Reading the interface of a minibinder against a Colletotrichum small secreted protein

The surface we are looking at belongs to a small secreted protein from the fungus Colletotrichum. It consists mostly of loops and short stretches of strand, with nonpolar, polar and charged side chains lying side by side. An 88-residue minibinder covers it with its first and fourth helices.

Here is the target: MKLIASITLAILAPSAVSAYMCNCFNRERPNIQVALQFCEPGSGTTRCWDKATNSQACILNKPITQADCDAHYSPKGDWIASCQHWTGGCPKGMTQM

And here is the starting binder: QTIFEIFMELYDQMMSGKKDEKEVAKKVLSLLKIVAEVSGDPDVKEAREAFKKAKDKKKVIGDVMVVLQELMQDNDSEELNKLVKEAQ

Modelled complex:
């Protein structure tokens, strides 16, 4: 019966693909945007890169926090964690690495 | 191949653990030396020294990435890429 298989897929698919697009951006220079410490190869994340500006974003299953930015990028306090709900691949204008 | 693209290959080699970390670090230091000389940017020179001195280079390589992103956004990136390629 197609109905049982379809219902099972619908229940799992929407929840399984929910994600966030996140980076840390510099408070003083908002176009300086970094994410690669959260998108390491083999981590199940998607790494996005704007080749014109070298700005980065990471698509992952849980949002990053301000503490994550403070732990990875210096000086502490200069970086703002930014996340939004996101589905799909890298935004238009960015390249998956 | 741009400065940032060269750096990203080295970043991935270092973070993957598939290459000798000392060899990768030497290549990062060599790249940063050339970039500092060509650009005259004191922040690149400072980032190179911090990376050289760091015990855990994986923890500071993100700060190097920031400095290079700033450099490339602050300058004519095509000219910088050309000069670095010529200096190699």
């Amino acid at each position: 019966m197609k109905l049982i298989a379809s219902i099972t897929l619908a229940i799992l698919a929407p929840s399984a693909v929910s994600a966030y697009m996140c980076n840390c951006f510099n408070r003083e220079r908002p176009n300086i945007q970094v994410a690669l410490q959260f998108c390491e190869p083999g981590s199940g994340t998607t790494r996005c890169w704007d080749k014109a500006t070298n700005s980065q974003a990471c698509i992952l299953n849980k949002p990053i926090t301000q503490a994550d930015c403070d732990a990875h990028y210096s000086p502490k306090g200069d970086w703002i964690a930014s996340c939004q709900h996101w589905t799909g691949g890298c935004p238009k204008g960015m390249t998956q690495m | 191949q741009t400065i940032f693209e060269i750096f990203m290959e080295l970043y991935d080699q270092m973070m993957s653990g598939k290459k000798d970390e000392k060899e990768v670090a030497k290549k990062v230091l060599s790249l940063l030396k050339i970039v500092a000389e060509v650009s005259g940017d004191p922040d690149v020179k400072e980032a190179r020294e911090a990376f050289k001195k760091a015990k855990d280079k994986k923890k500071v390589i993100g700060d190097v990435m920031v400095v290079l992103q700033e450099l490339m956004q602050d300058n004519d990136s095509e000219e910088l890429n050309k000069l670095v390629k010529e200096a190699q």

All the structures and binding effects that follow are computed predictions, not experimental findings. We compare each variant with the parent sequence, meaning the best design so far, and carry mutations forward only when they improve on it.

We begin with Phe4Leu/Glu70Asp. The binder's Phe4, in helix 1, rests against target Trp49 and Asn54, and its Glu70, in helix 4, against target Ile32. The pair is predicted to make a far poorer binder. No reliable bound arrangement emerges. Smaller side chains may leave both spots underfilled, but we cannot separate their effects.

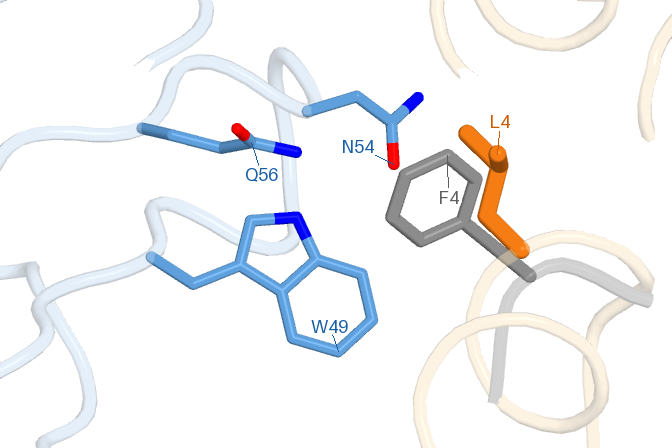
Phe4Leu, with the old side chain in gray, the new in orange, and target Trp49, Asn54 and Gln56 in blue. Throughout, dashed lines are the polar contacts of just the one model drawn; the text goes by what most predictions agree on, which may be fewer bonds.

Next is Tyr11His/Asp12Glu, in helix 1. The tyrosine touches target Leu36, and the aspartate forms a salt bridge with target Arg47. This variant is predicted to bind more tightly and becomes the parent sequence. Both contacts survive, while target Gln37 gains hydrogen bonds to the histidine and to the binder's backbone at Lys58 and Gly62, a plausible source of the gain.

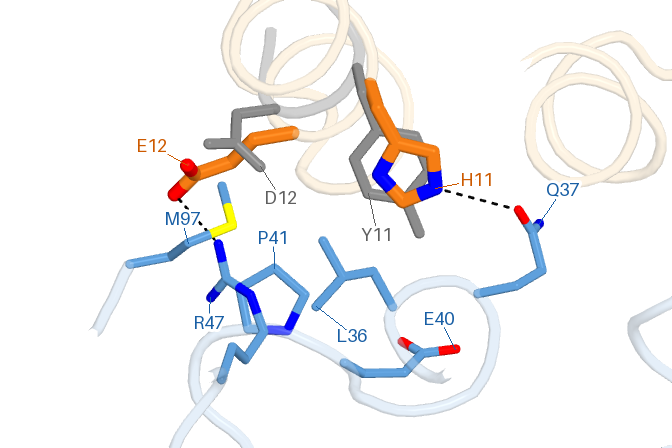
Tyr11His/Asp12Glu with target Leu36, Gln37 and Arg47.

Glu12Lys/Ile61Lys replaces the partner of target Arg47 and a helix 4 isoleucine that grazes target Gln37. Predicted binding worsens sharply, and the binder cannot be placed with confidence. A lysine facing an arginine suggests repulsion, though Ile61Lys may contribute.

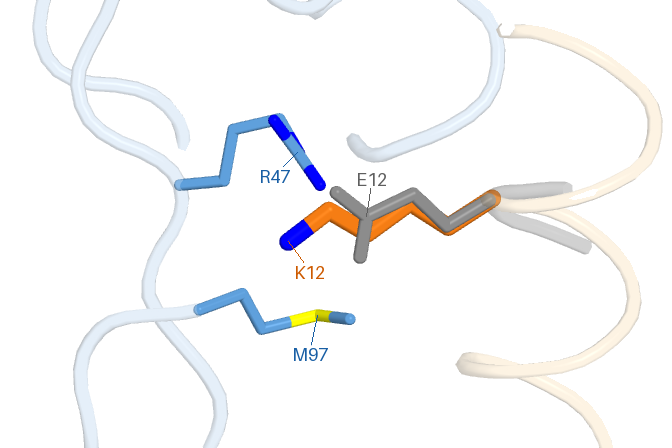
Glu12Lys, laid onto the earlier design's pose, with target Arg47 and Met97.

Asp63His changes a helix 4 residue that hydrogen-bonds to both the side chain and backbone of target Ser74. It is computed to be roughly neutral, so the parent sequence stays. The histidine only brushes Ser74 and the salt bridge to target Arg47 disappears, but new contacts with target Pro41 and Gln56 may compensate.

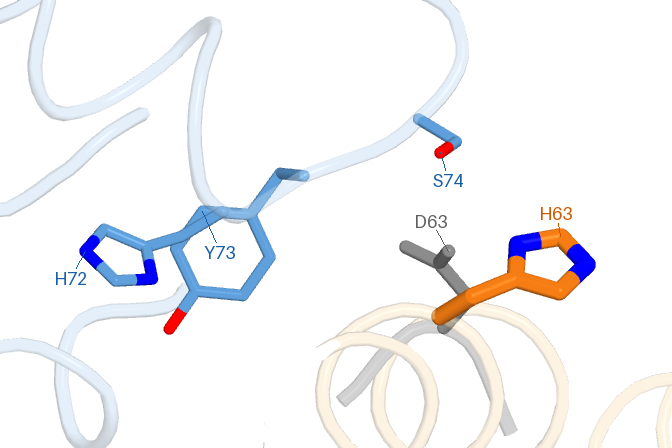
Asp63His with target His72, Tyr73 and Ser74.

In Met15Asn/Glu70Tyr, the helix 1 methionine starts against target Gln37, and the glutamate against target Arg29 and Ile32. The predicted binding outlook is strongly negative. The asparagine hardly reaches Gln37, while the tyrosine keeps both neighbors and hydrogen-bonds to target Asn26. Lost methionine packing, or lost negative charge beside Arg29, could outweigh that bond.

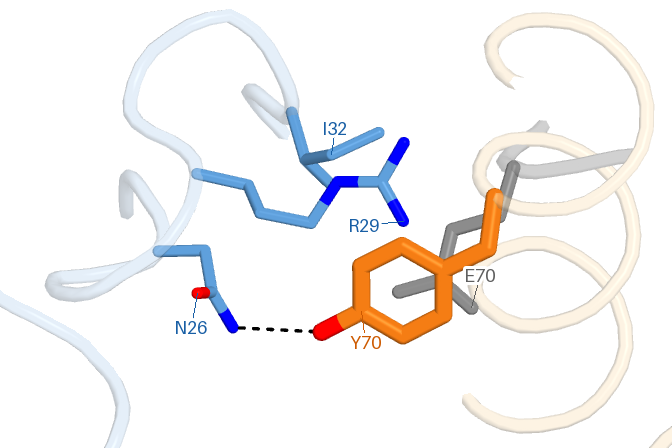
Glu70Tyr with target Asn26, Arg29 and Ile32.

Gly62His/Glu70Arg changes that same glutamate and the helix 4 glycine whose backbone bonds to target Gln37. Modelled binding shifts very unfavorably. The histidine meets target Leu36 and Gln37, but the hydrogen bonds to Gln37 go, and the new arginine sits close to target Arg29. Crowding and repulsion are both plausible causes.

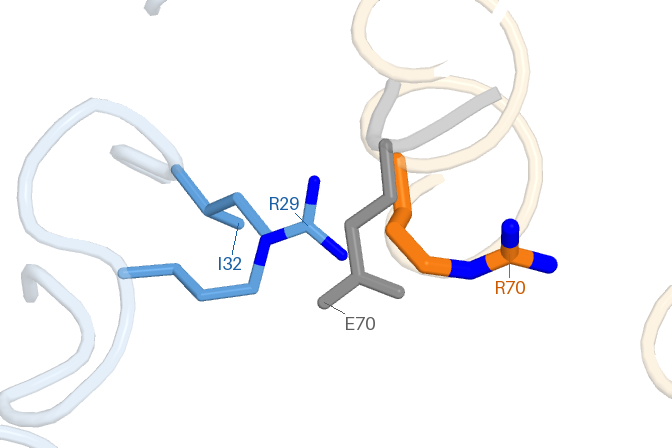
Glu70Arg with target Arg29 and Ile32.

Asp74Glu lengthens the helix 4 acid that pairs with target Arg29. Against the parent sequence, it is predicted to give a poorer binder. The salt bridge remains, so the contacts do not explain the loss.

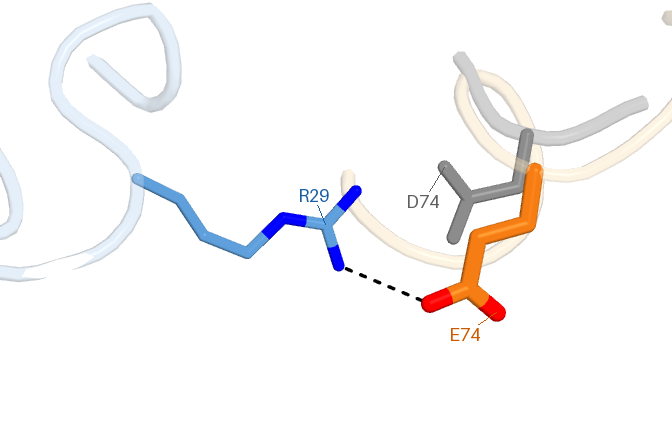
Asp74Glu with target Arg29.

Phe4Ile/Asp63Gly removes the ring beside target Trp49 and Asn54 and the acid bonded to target Ser74. This variant is expected to bind far more loosely, with no dependable complex to inspect. Since position 63 tolerates histidine, suspicion falls on the lost ring, although glycine can also destabilize a helix.

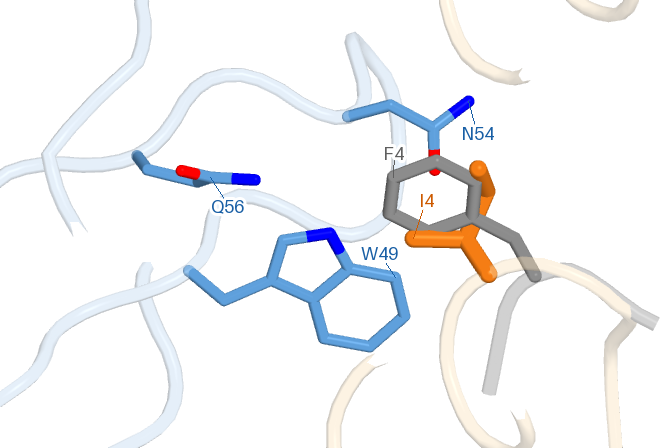
Phe4Ile with target Trp49, Asn54 and Gln56.

Phe4Thr/Met8Phe moves that ring one turn along helix 1, replacing a methionine that touches target Leu36, Trp49 and Met97. Computed binding worsens greatly. The new phenylalanine keeps those neighbors and adds target Gln56, but the threonine retains only target Asn54. Apparently a ring at position 8 cannot stand in for one at position 4, or it brings a cost of its own.

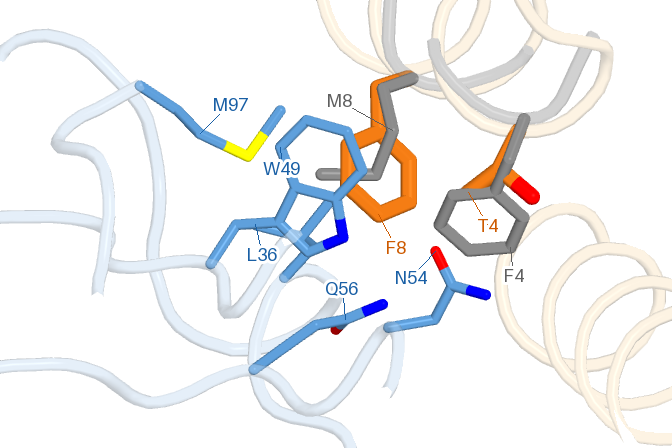
Phe4Thr/Met8Phe with target Leu36, Trp49, Asn54, Gln56 and Met97.

Asp74Lys reverses the charge paired with target Arg29. Applied to the parent sequence, it is predicted to disfavor binding. The lysine finds no lasting partner on the target. Since glutamate also falls short here, both aspartate's charge and its length seem to matter.

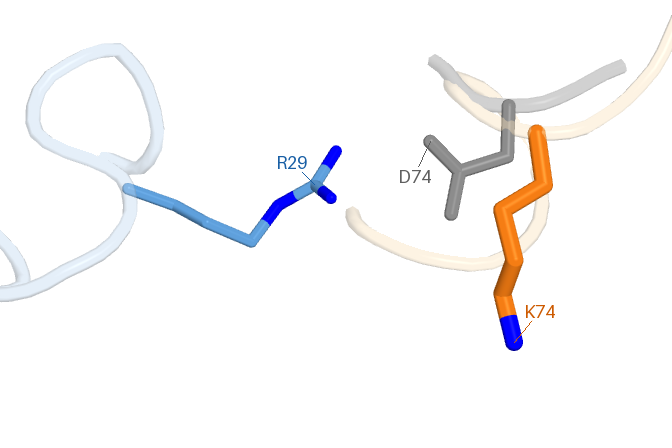
Asp74Lys with target Arg29.

Glu12Asp shortens the acid paired with target Arg47, restoring the starting residue. The predicted binding outlook is positive, and this becomes the parent sequence. The aspartate keeps the salt bridge and touches target Pro41. Elsewhere, binder Met15, Met65 and Gln69 gain contacts with target Glu40, Leu36 and Ser55 respectively, while the backbone bonds to target Gln37 go. The shorter acid may seat the helices better. Only Tyr11His now differs from the start, so the progress so far belongs to that histidine.

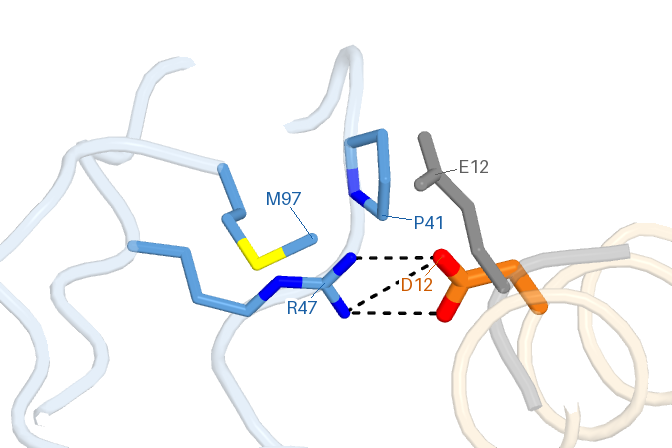
Glu12Asp with target Pro41, Arg47 and Met97.

Gly62Ala/Met65Glu alters helix 4, where the glycine skims target Gln37 and Tyr73 and the methionine lies against target Leu36. Predicted binding shifts unfavorably. Yet the alanine meets both of the glycine's neighbors, and the glutamate hydrogen-bonds to target Gln37, Gln56, Tyr73 and the backbone of Ala35 and Leu36. Burying a charge may cost more than these bonds repay, and bonds to target Ser74 and Ser55 are lost too.

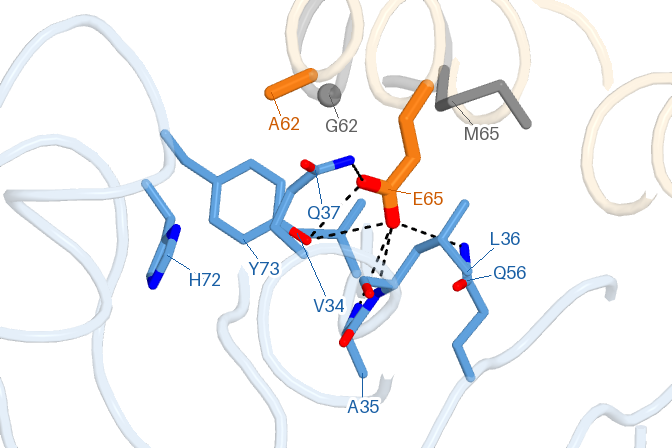
Gly62Ala/Met65Glu with target Ala35, Leu36, Gln37, Gln56 and Tyr73.

Ala54Ser/Gly62Ala combines the same glycine mutation with one at a loop position that has no lasting target contact. The binder is predicted to be about as good as before, and the parent sequence stays. The new alanine again rests against target Gln37 and Tyr73. It seems harmless, which points to Met65Glu as the previous variant's problem.

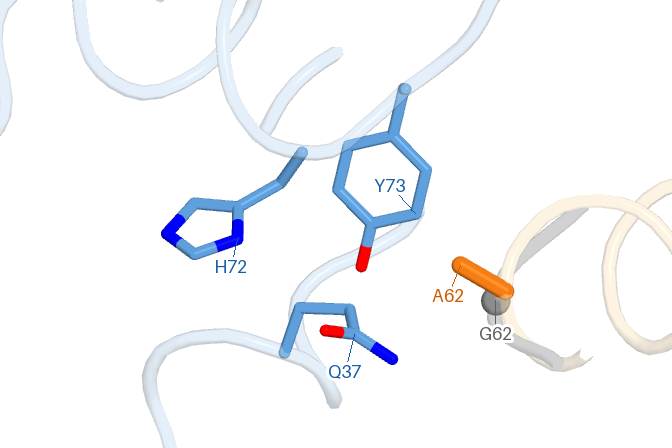
Gly62Ala with target Gln37, His72 and Tyr73.

Ile6Arg/His11Tyr changes a helix 1 isoleucine with no regular target partner, and the histidine that touches target Leu36 and bonds to Gln37. The variant is predicted to bind much more loosely. The tyrosine bonds to target Gln37 and Glu40, but binder Met8, Asp12 and Met15 each lose some packing. The larger ring may displace helix 1, consistent with histidine's earlier advantage, though Ile6Arg may share the blame.

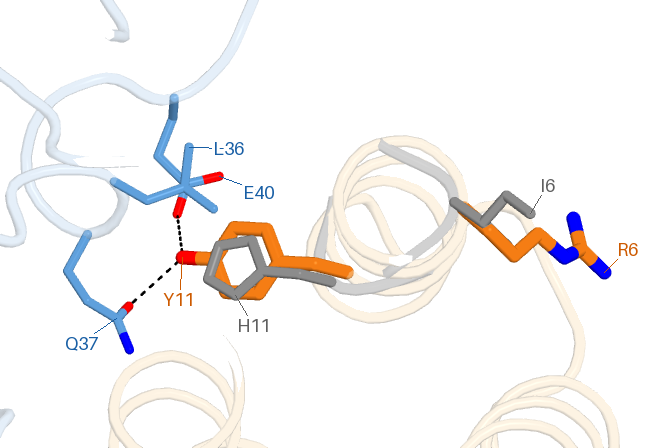
Ile6Arg/His11Tyr with target Leu36, Gln37 and Glu40.

Val60Ala/Met72Leu lies in helix 4, where the valine makes no sustained target contact and the methionine grazes target Asn54. Predicted binding improves, and both mutations enter the parent sequence. Neither new residue adds a contact, but binder Lys58 regains its backbone bond to target Gln37, and binder Lys59 meets target His72 and bonds to Ser74. The effect is probably indirect, through how the helix sits, and could come from either mutation.

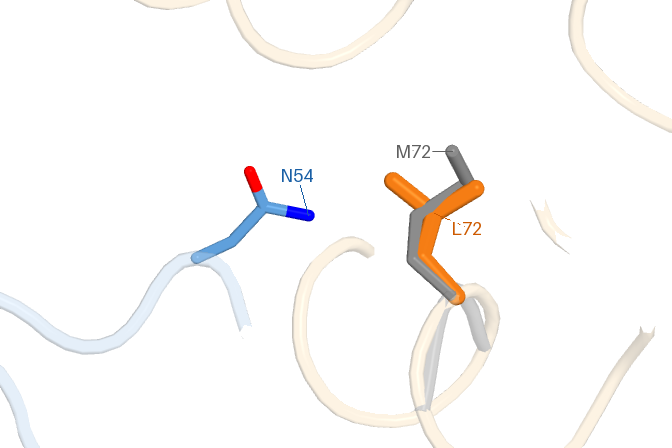
Met72Leu with target Asn54.

In Met15Glu/Gln73Tyr, the methionine starts against target Glu40, and the helix 4 glutamine bonds to the target backbone at Asn31 and Thr53. The pair is computed to disfavor binding. The new glutamate puts like charge beside Glu40. The tyrosine bonds to Asn31 and touches target Ile32 but gives up the backbone bonds. Either change could account for the loss.

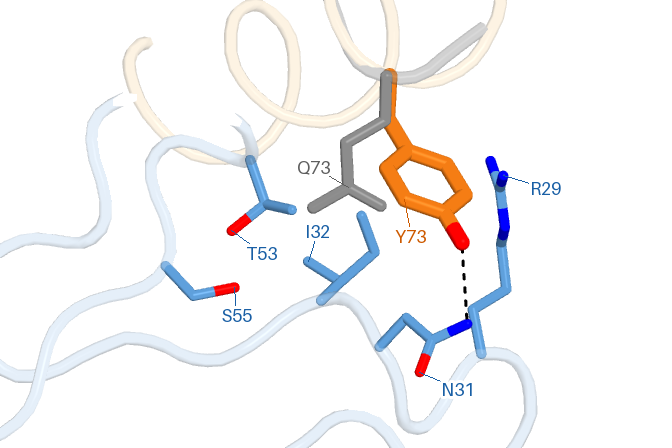
Gln73Tyr with target Asn31, Ile32 and Thr53.

Phe4Ile/Lys58His replaces the ring against target Trp49 and Asn54 and the lysine whose backbone bonds to target Gln37. The predicted binding outlook is very poor. Both new residues keep those contacts, though packing elsewhere on target Trp49, His72 and Tyr73 is lost and other contacts form. A branched side chain probably cannot reproduce the flat ring's fit, but Lys58His is not cleared.

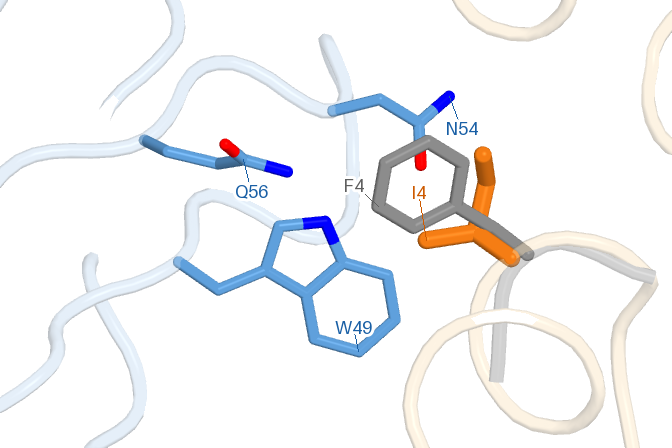
Phe4Ile with target Trp49, Asn54 and Gln56.

The best design overall therefore carries Tyr11His/Val60Ala/Met72Leu. It is predicted to be a far better binder than the start, with a confidently modelled interface.

Here is its sequence: QTIFEIFMELHDQMMSGKKDEKEVAKKVLSLLKIVAEVSGDPDVKEAREAFKKAKDKKKAIGDVMVVLQELLQDNDSEELNKLVKEAQ

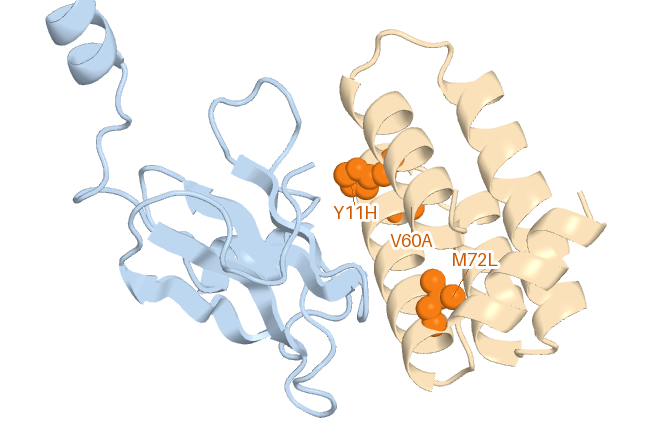
The final complex, with the target in pale blue, the binder in pale orange, and side chains that differ from the start as orange spheres.

So what does this target want? On binder helix 1, the predictions favor an aromatic Phe4 and a flexible, nonpolar Met8 against target Trp49, a compact His11 bonding to target Gln37, a short acid at 12 for target Arg47, and methionine at 15. Every variant lacking Phe4 fares much worse, although each also carries another mutation.

On helix 4, they favor a small residue at 62, nonpolar Met65 against target Leu36, and Val66 against target Tyr73 and Trp79. The best model uses glutamines at 69 and 73 to bond to the target's backbone, glutamate at 70 beside target Ile32, and aspartate at 74 for target Arg29, with Ala60 and Leu72 favored as a pair.

The predictions argue against placing like charges beside target Arg29, Arg47 or Glu40, burying an acid at binder position 65, and trading established packing for extra hydrogen bonds.